Scientist: The binder covers a stretch of strands, loops and a short helix on a Bacillales protein containing a cyanophage baseplate Pam3 plug gp18 domain.

The target sequence is MGRVIEIKKNMIPYRFEIVLCSELFSFLVDYNAVSDSFSVDLYKDQELIVSGEQLVYGSPLFADFSDTRLPSVDLIPCDEANNETVVTWSNLSESVFLFVVEKDGAL

The starting nanobody, numbered sequentially, is QVKLQESGGGLVQPGESLTLSCAVSVRYIGPYSMGWYRQAPGKQREMVASITIYGKTNYLDSVKGRFTVSRDNTKNTVKLQMNSLKPEDTAIYYCNAASIDIFTEEEYWGQGTQVTVSS

The predicted pose of the binder on its target:
């Protein structure tokens, strides 16, 4: 299993800082109980650069953005057993985790 | 090596207050995300409060408005002010220090301090 970002879903709205590829980011994680879905806001240098990015099973975060301030890694919500198809309250941080995947597979 | 030492736990009545303190044996706690976790008998350990390197605070919903976390980077201490304590707050409380760099995987825990709120 690769490295994962642990989401403290019981602390939502939940903020944390993390260094990804030597760059410091801040995240704000939120949850929508109507849709049973999670979202993130991404900050760099305390400036909001992405708002409301949904955690979508198997899809890298921020894939639709071309901003040089974005992390140089892929952040992908998925499960090791490949048994899930969606991200929900019940499975996040239980079977589904936010994996950190380097974009250059040569490493 | 990073060592964390909690203090300030004890037995109190409902509605009373306690202040937990965590002394951290490093030169500087600035690069660590600091947190307080608790574990009640038969339950999983849960984060109760955390404070980021930028001083932003997070709280579990059940303690929001009653608990306040703070850090003093000059004294290398983290405190948890617990007001309006309820029996459901009874647990062992742990101080936690975590590196914000995911690739270092540095995380340190104190031994815990018991907080008991009589029912």
């Amino acid at each position: 299993m690769g490295r994962v970002i642990e989401i403290k879903k019981n602390m939502i709205p939940y903020r944390f800082e993390i260094v990804l590829c030597s760059e410091l980011f801040s995240f704000l994680v939120d949850y929508n109980a109507v849709s049973d879905s999670f979202s993130v806001d991404l900050y760099k240098d305390q400036e909001l650069i992405v708002s409301g990015e949904q955690l979508v099973y198997g899809s890298p975060l921020f894939a639709d953005f071309s901003d040089t301030r974005l992390p140089s890694v892929d952040l992908i919500p998925c499960d090791e057993a490949n048994n899930e198809t969606v991200v929900t309250w019940s499975n996040l941080s239980e079977s589904v985790f936010l994996f950190v995947v380097e974009k250059d597979g040569a490493l | 090596q990073v060592k964390l030492q909690e203090s300030g736990g004890g037995l109190v009545q409902p509605g009373e207050s306690l202040t937990l303190s965590c002394a951290v044996s490093v030169r500087y706690i600035g690069p660590y995300s600091m947190g307080w976790y608790r574990q009640a008998p038969g339950k999983q350990r849960e984060m109760v409060a955390s404070i980021t390197i930028y001083g932003k605070t997070n709280y579990l919903d059940s303690v929001k408005g009653r608990f306040t976390v703070s850090r003093d980077n000059t004294k290398n201490t983290v405190k948890l002010q617990m007001n309006s304590l309820k029996p459901e707050d009874t647990a062992i409380y742990y101080c936690n220090a975590a590196s914000i760099d995911i690739f270092t995987e540095e995380e340190y825990w104190g031994q815990g301090t018991q907080v008991t709120v009589s029912s």

How do they meet?

Colleague: CDR2 lies around target R15 and E17, CDR3 runs from target V19 to R3, and the framework touches target K8, N10 and M11. All structures and binding effects here are computed, not measured.

Scientist: In CDR3, E105 forms a salt bridge with target R3. Is E105T harmful or helpful?

Colleague: Harmful, the prediction suggests. No reliable pose emerges, perhaps because threonine cannot supply that charge pairing.

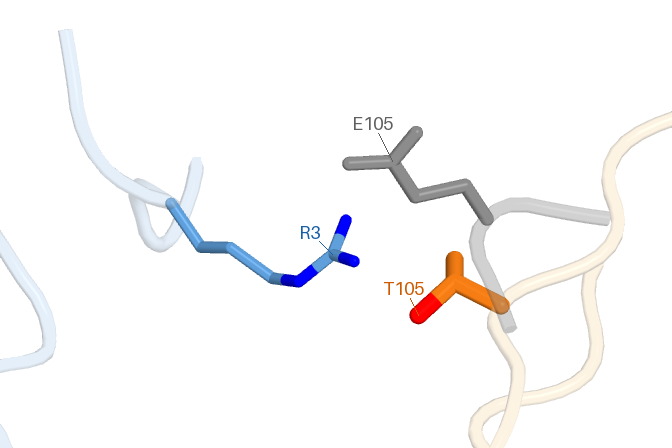
E105T near target R3, overlaid on the earlier pose, with the old side chain gray, the new one orange and target residues blue. Here and below, any dashes link polar atoms that lie close in one sampled model; the description keeps to bonds found in a majority of the models.

Scientist: D101 in CDR3 rests against target V19. What happens to binding with D101I?

Colleague: It likely falls sharply, and the binder's placement becomes uncertain. Isoleucine should suit a valine neighbor, so aspartate may instead be supporting the loop's shape.

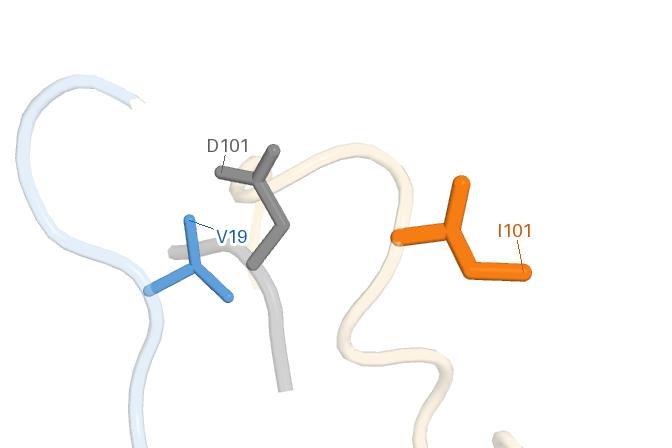
D101I near target V19, overlaid on the earlier pose.

Scientist: K56 in CDR2 lies against target R15. Judge K56Y: does binding drop?

Colleague: No, it is predicted to climb, making this the running best. Tyrosine keeps the contact, plausibly offering the arginine a neutral surface in place of a repelling charge.

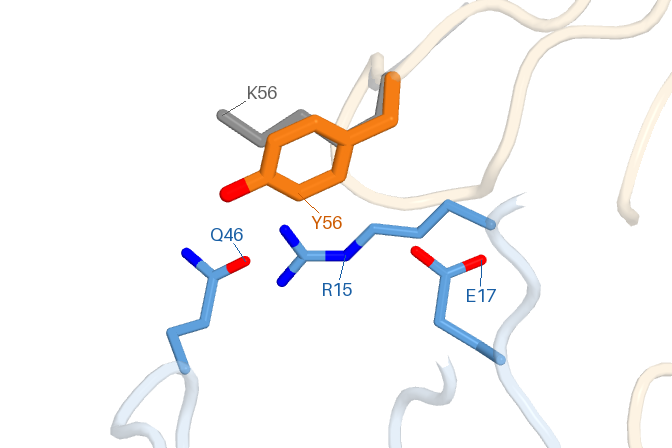
K56Y with target R15, E17 and Q46.

Scientist: Now Y56 meets target R15, while F103 in CDR3 touches target R3. What does Y56Q+F103Y do?

Colleague: It greatly weakens predicted binding, leaving no dependable pose. Both positions become more polar, but their effects cannot be separated.

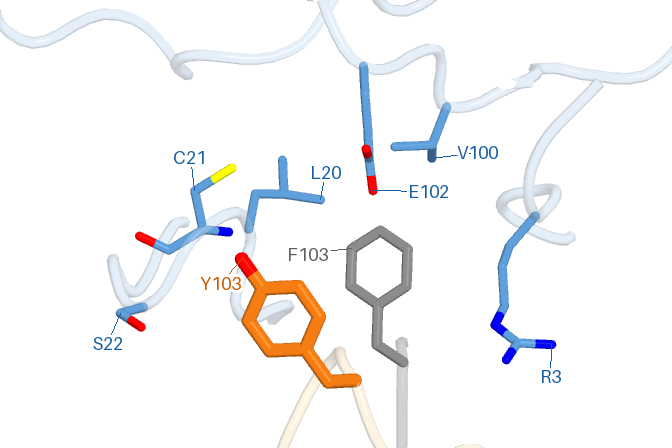
F103Y overlaid on the earlier pose, with target residues including R3, L20 and V100.

Scientist: Does Y56R, replacing the ring against target R15, weaken or strengthen the association?

Colleague: Weakens it, in the model. Binder I102 gains contacts with target V19 and L20, but R56 brings positive charge close to target R15, and repulsion is the likely cost.

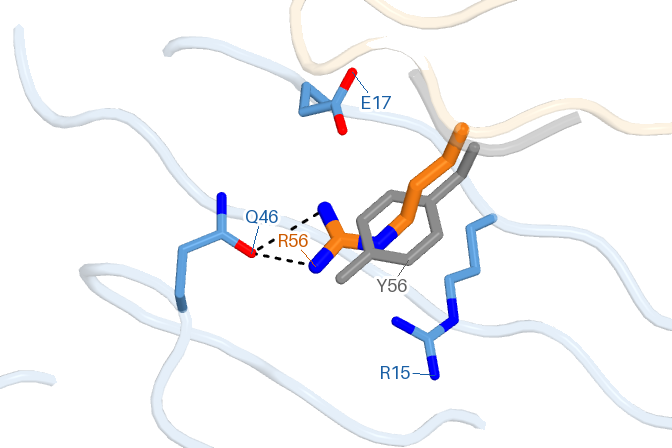
Y56R with target R15, E17 and Q46.

Scientist: I100 in CDR3 nestles against target E17 and V19, with a backbone hydrogen bond to the latter. Is I100Q harmful or helpful?

Colleague: Harmful, by the prediction. The backbone bond survives, but glutamine touches target E17 and I18. Losing hydrophobic packing on target V19 probably outweighs the contacts gained elsewhere.

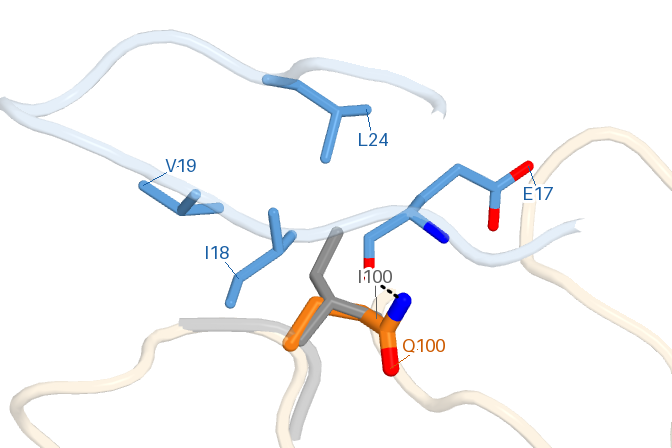
I100Q with target E17, I18, V19 and L24.

Scientist: Back at Y56, beside target R15, what happens to binding with Y56W?

Colleague: It likely stays put, so tyrosine remains. Tryptophan covers the same arginine, and a larger ring seems to add little.

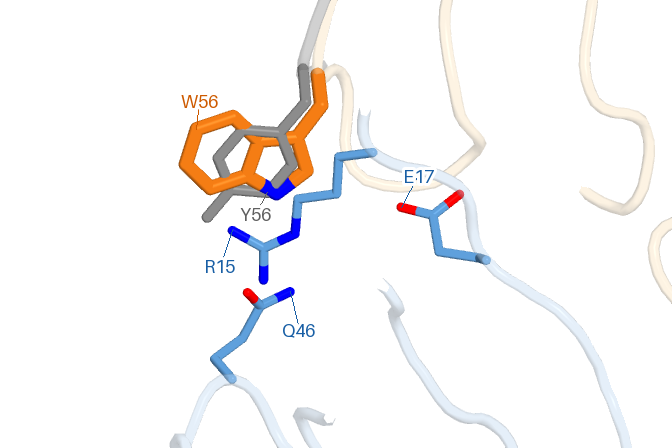
Y56W with target R15, E17 and Q46.

Scientist: In CDR2, I53 touches target E17 and L24. N58 touches target Y14 and hydrogen-bonds to the target's R15 backbone. Judge I53L+N58D: does binding drop?

Colleague: Yes, the predicted drop is steep. Leucine preserves its contacts, but D58 shifts to target M11, and framework M47 and L60 lose their grip. That points toward position 58, though the pair cannot prove it.

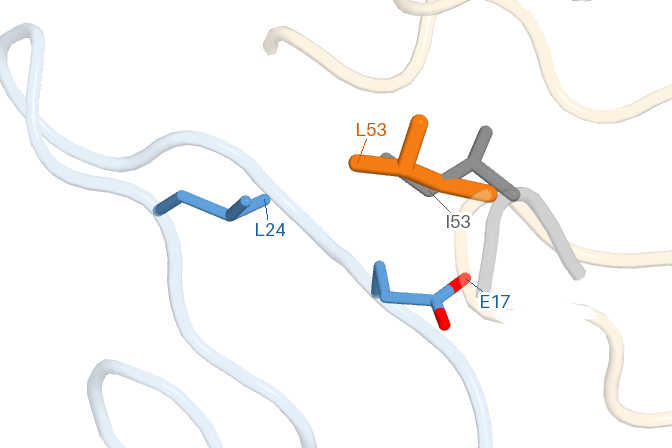
I53L with target E17 and L24.

Scientist: What does I100W do, given isoleucine's fit against target E17 and V19?

Colleague: It severely weakens modelled binding. Tryptophan keeps the backbone bond but trades both packing partners for target I18. As with glutamine, that packing on target V19 disappears, suggesting that shape matters alongside hydrophobicity.

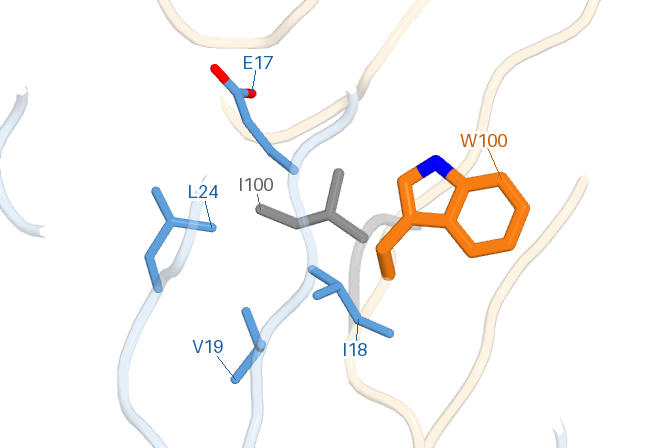
I100W with target E17, I18, V19 and L24.

Scientist: In CDR2, T52 hydrogen-bonds to target E17, and Y54 touches target E17, L24 and Q46. Does T52A+Y54M weaken or strengthen the association?

Colleague: Weakens it, as computed. Methionine keeps tyrosine's partners, and binder Y56 gains bonds to the target backbone, but alanine cannot bond to the glutamate. The missing hydroxyl is a plausible cause, although neither edit is isolated.

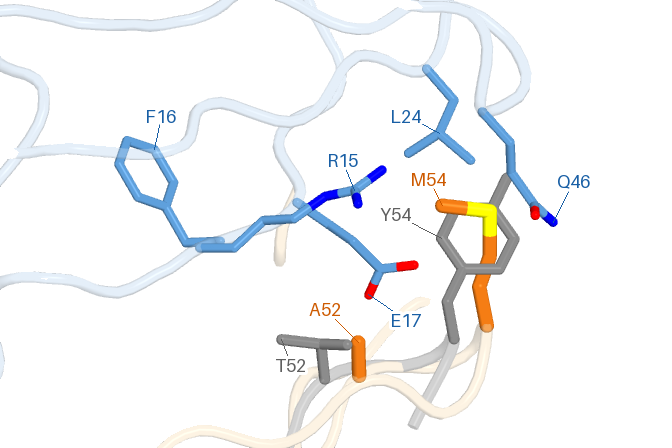
T52A+Y54M with target R15, F16, E17, L24 and Q46.

Scientist: Is Y56V, a small branched side chain replacing the ring on target R15, harmful or helpful?

Colleague: Neither, the model suggests, and tyrosine stays. Valine still reaches the arginine, so uncharged packing may matter more than aromaticity.

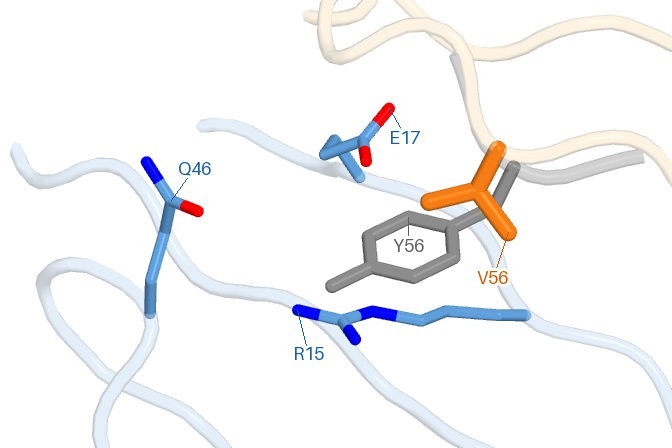
Y56V with target R15, E17 and Q46.

Scientist: E107 in CDR3 has no lasting contact with the target. What happens with E107D?

Colleague: Binding likely stays level, and the edit is not kept. Aspartate also sits clear of the target, and binder L60 leaves target N10 at no evident cost.

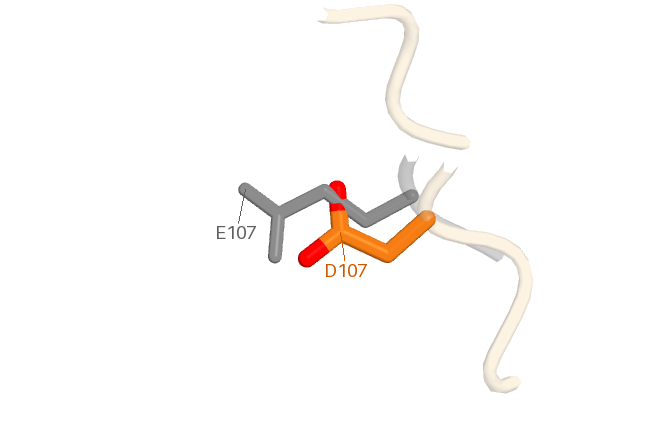
E107D, with no target residue close enough to draw.

Scientist: Y54 meets target E17, L24 and Q46, and I100 meets target E17 and V19. Judge Y54W+I100M: does binding drop?

Colleague: Yes, heavily in the prediction, with no trustworthy pose. That fits the earlier sensitivity at position 100, but the bulkier W54 could contribute.

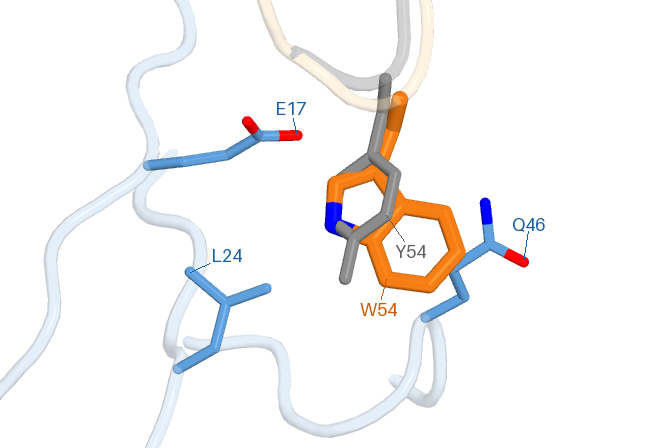
Y54W with target E17, L24 and Q46.

Scientist: What does N58D do alone, where asparagine touches target Y14 and bonds to the target's R15 backbone?

Colleague: It sharply weakens predicted binding, and no convincing pose forms. Asparagine's amide can donate a hydrogen bond to a backbone carbonyl, whereas aspartate cannot. This edit could account for the earlier I53L+N58D result.

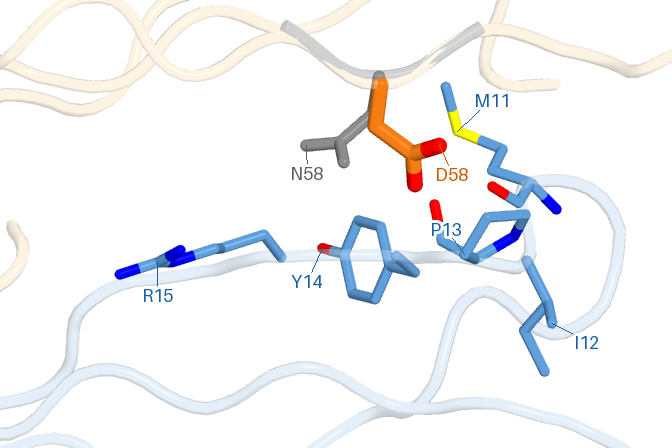
N58D overlaid on the earlier pose, with target M11 through R15.

Scientist: Y54 lies against target E17, L24 and Q46, and E105 pairs with target R3. Does Y54N+E105S weaken or strengthen the association?

Colleague: Neither, as modelled, so the running best stands. N54 hydrogen-bonds to target E17 but leaves the other partners, while S105 loses target R3. The new bonding may offset those losses, and the salt bridge is evidently not always essential.

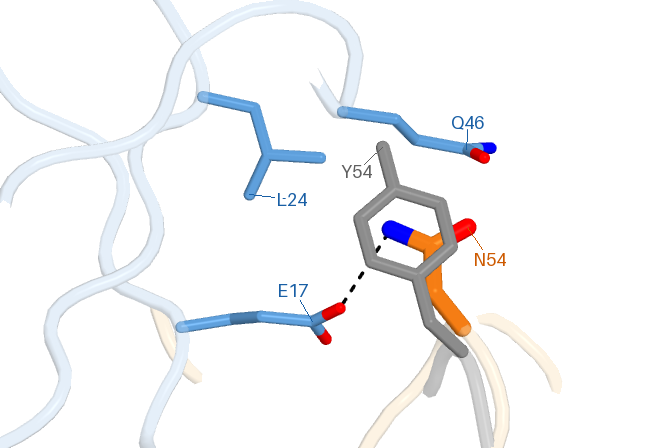
Y54N with target E17, L24 and Q46.

Scientist: S50 in CDR2 grazes target M11 and Y14, while N58 holds target Y14 and R15. Is S50V+N58W harmful or helpful?

Colleague: Very harmful, the prediction says. V50 only brushes target M11, and W58 moves onto that methionine, bonding to its backbone. Losing asparagine's usual partners may again be responsible, though valine is not cleared.

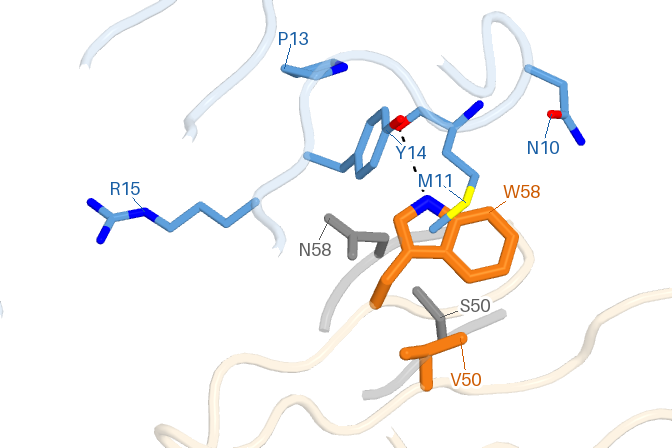
S50V+N58W with target N10, M11, P13, Y14 and R15.

Scientist: F103 leans on target R3. What happens to binding with F103D?

Colleague: It likely goes up, and this becomes the running best. D103 forms a salt bridge with target R3 as binder E105 gives up its own. Binder I102 gains a backbone bond to target V19 and contact with target L20. Moving the charge pairing may seat the loop better.

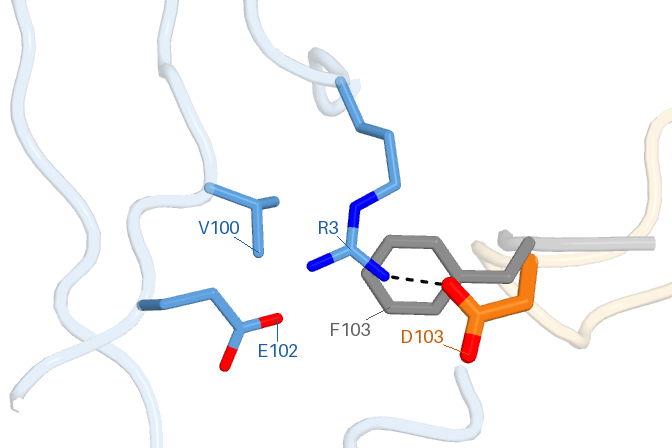
F103D with target R3, V100 and E102.

Scientist: Y56 now touches and hydrogen-bonds to target R15, while E105 has no steady partner. What does Y56F+E105W do?

Colleague: It strengthens predicted binding, and both edits are kept. F56 stays against the arginine without the hydrogen bond, and W105 makes no lasting target contact. Binder L60 regains target N10, while binder I53 leaves target L24. These contacts do not explain the gain, and neither edit can take sole credit.

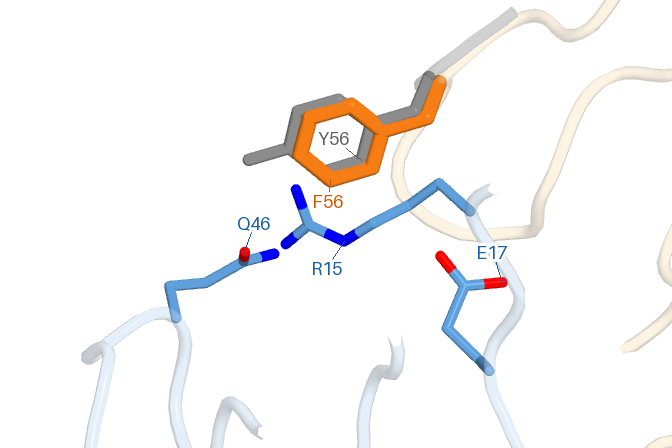
Y56F with target R15, E17 and Q46.

Scientist: Which design is best overall?

Colleague: That one, carrying K56F+F103D+E105W relative to the start. Its predicted binding is far better, with moderate confidence in the interface.

Its sequence is QVKLQESGGGLVQPGESLTLSCAVSVRYIGPYSMGWYRQAPGKQREMVASITIYGFTNYLDSVKGRFTVSRDNTKNTVKLQMNSLKPEDTAIYYCNAASIDIDTWEEYWGQGTQVTVSS

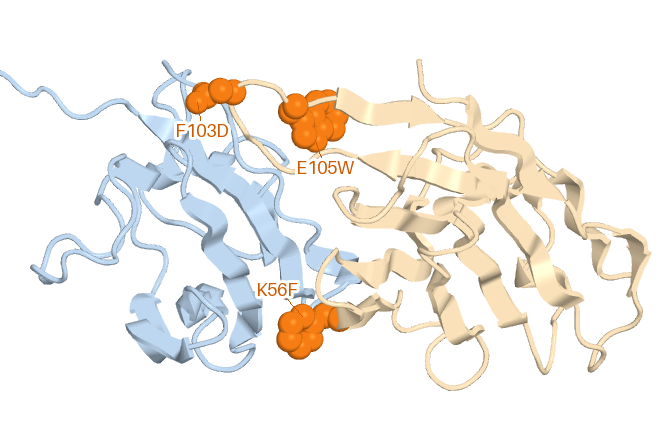
The final complex, with the target pale blue, the binder pale orange and side chains differing from the start as orange spheres.

Scientist: So what does this target want from a binder?

Colleague: The predictions favor backbone bonds from binder I100 and I102 to target V19, with isoleucine's branched shape at 100 and aspartate retained at 101. In CDR2, they favor an uncharged aromatic or hydrophobic side chain at 56 against target R15, asparagine at 58 for that arginine's backbone, and probably threonine's hydroxyl at 52 for target E17. Framework M47 and L60 cover the patch around target M11.

Aspartate at binder 103 is favored near target R3, although its salt bridge is not a steady feature of the final model. The changes to avoid on the binder are positive charge at 56, aspartate or probably bulk at 58, glutamine or tryptophan at 100, and isoleucine at 101.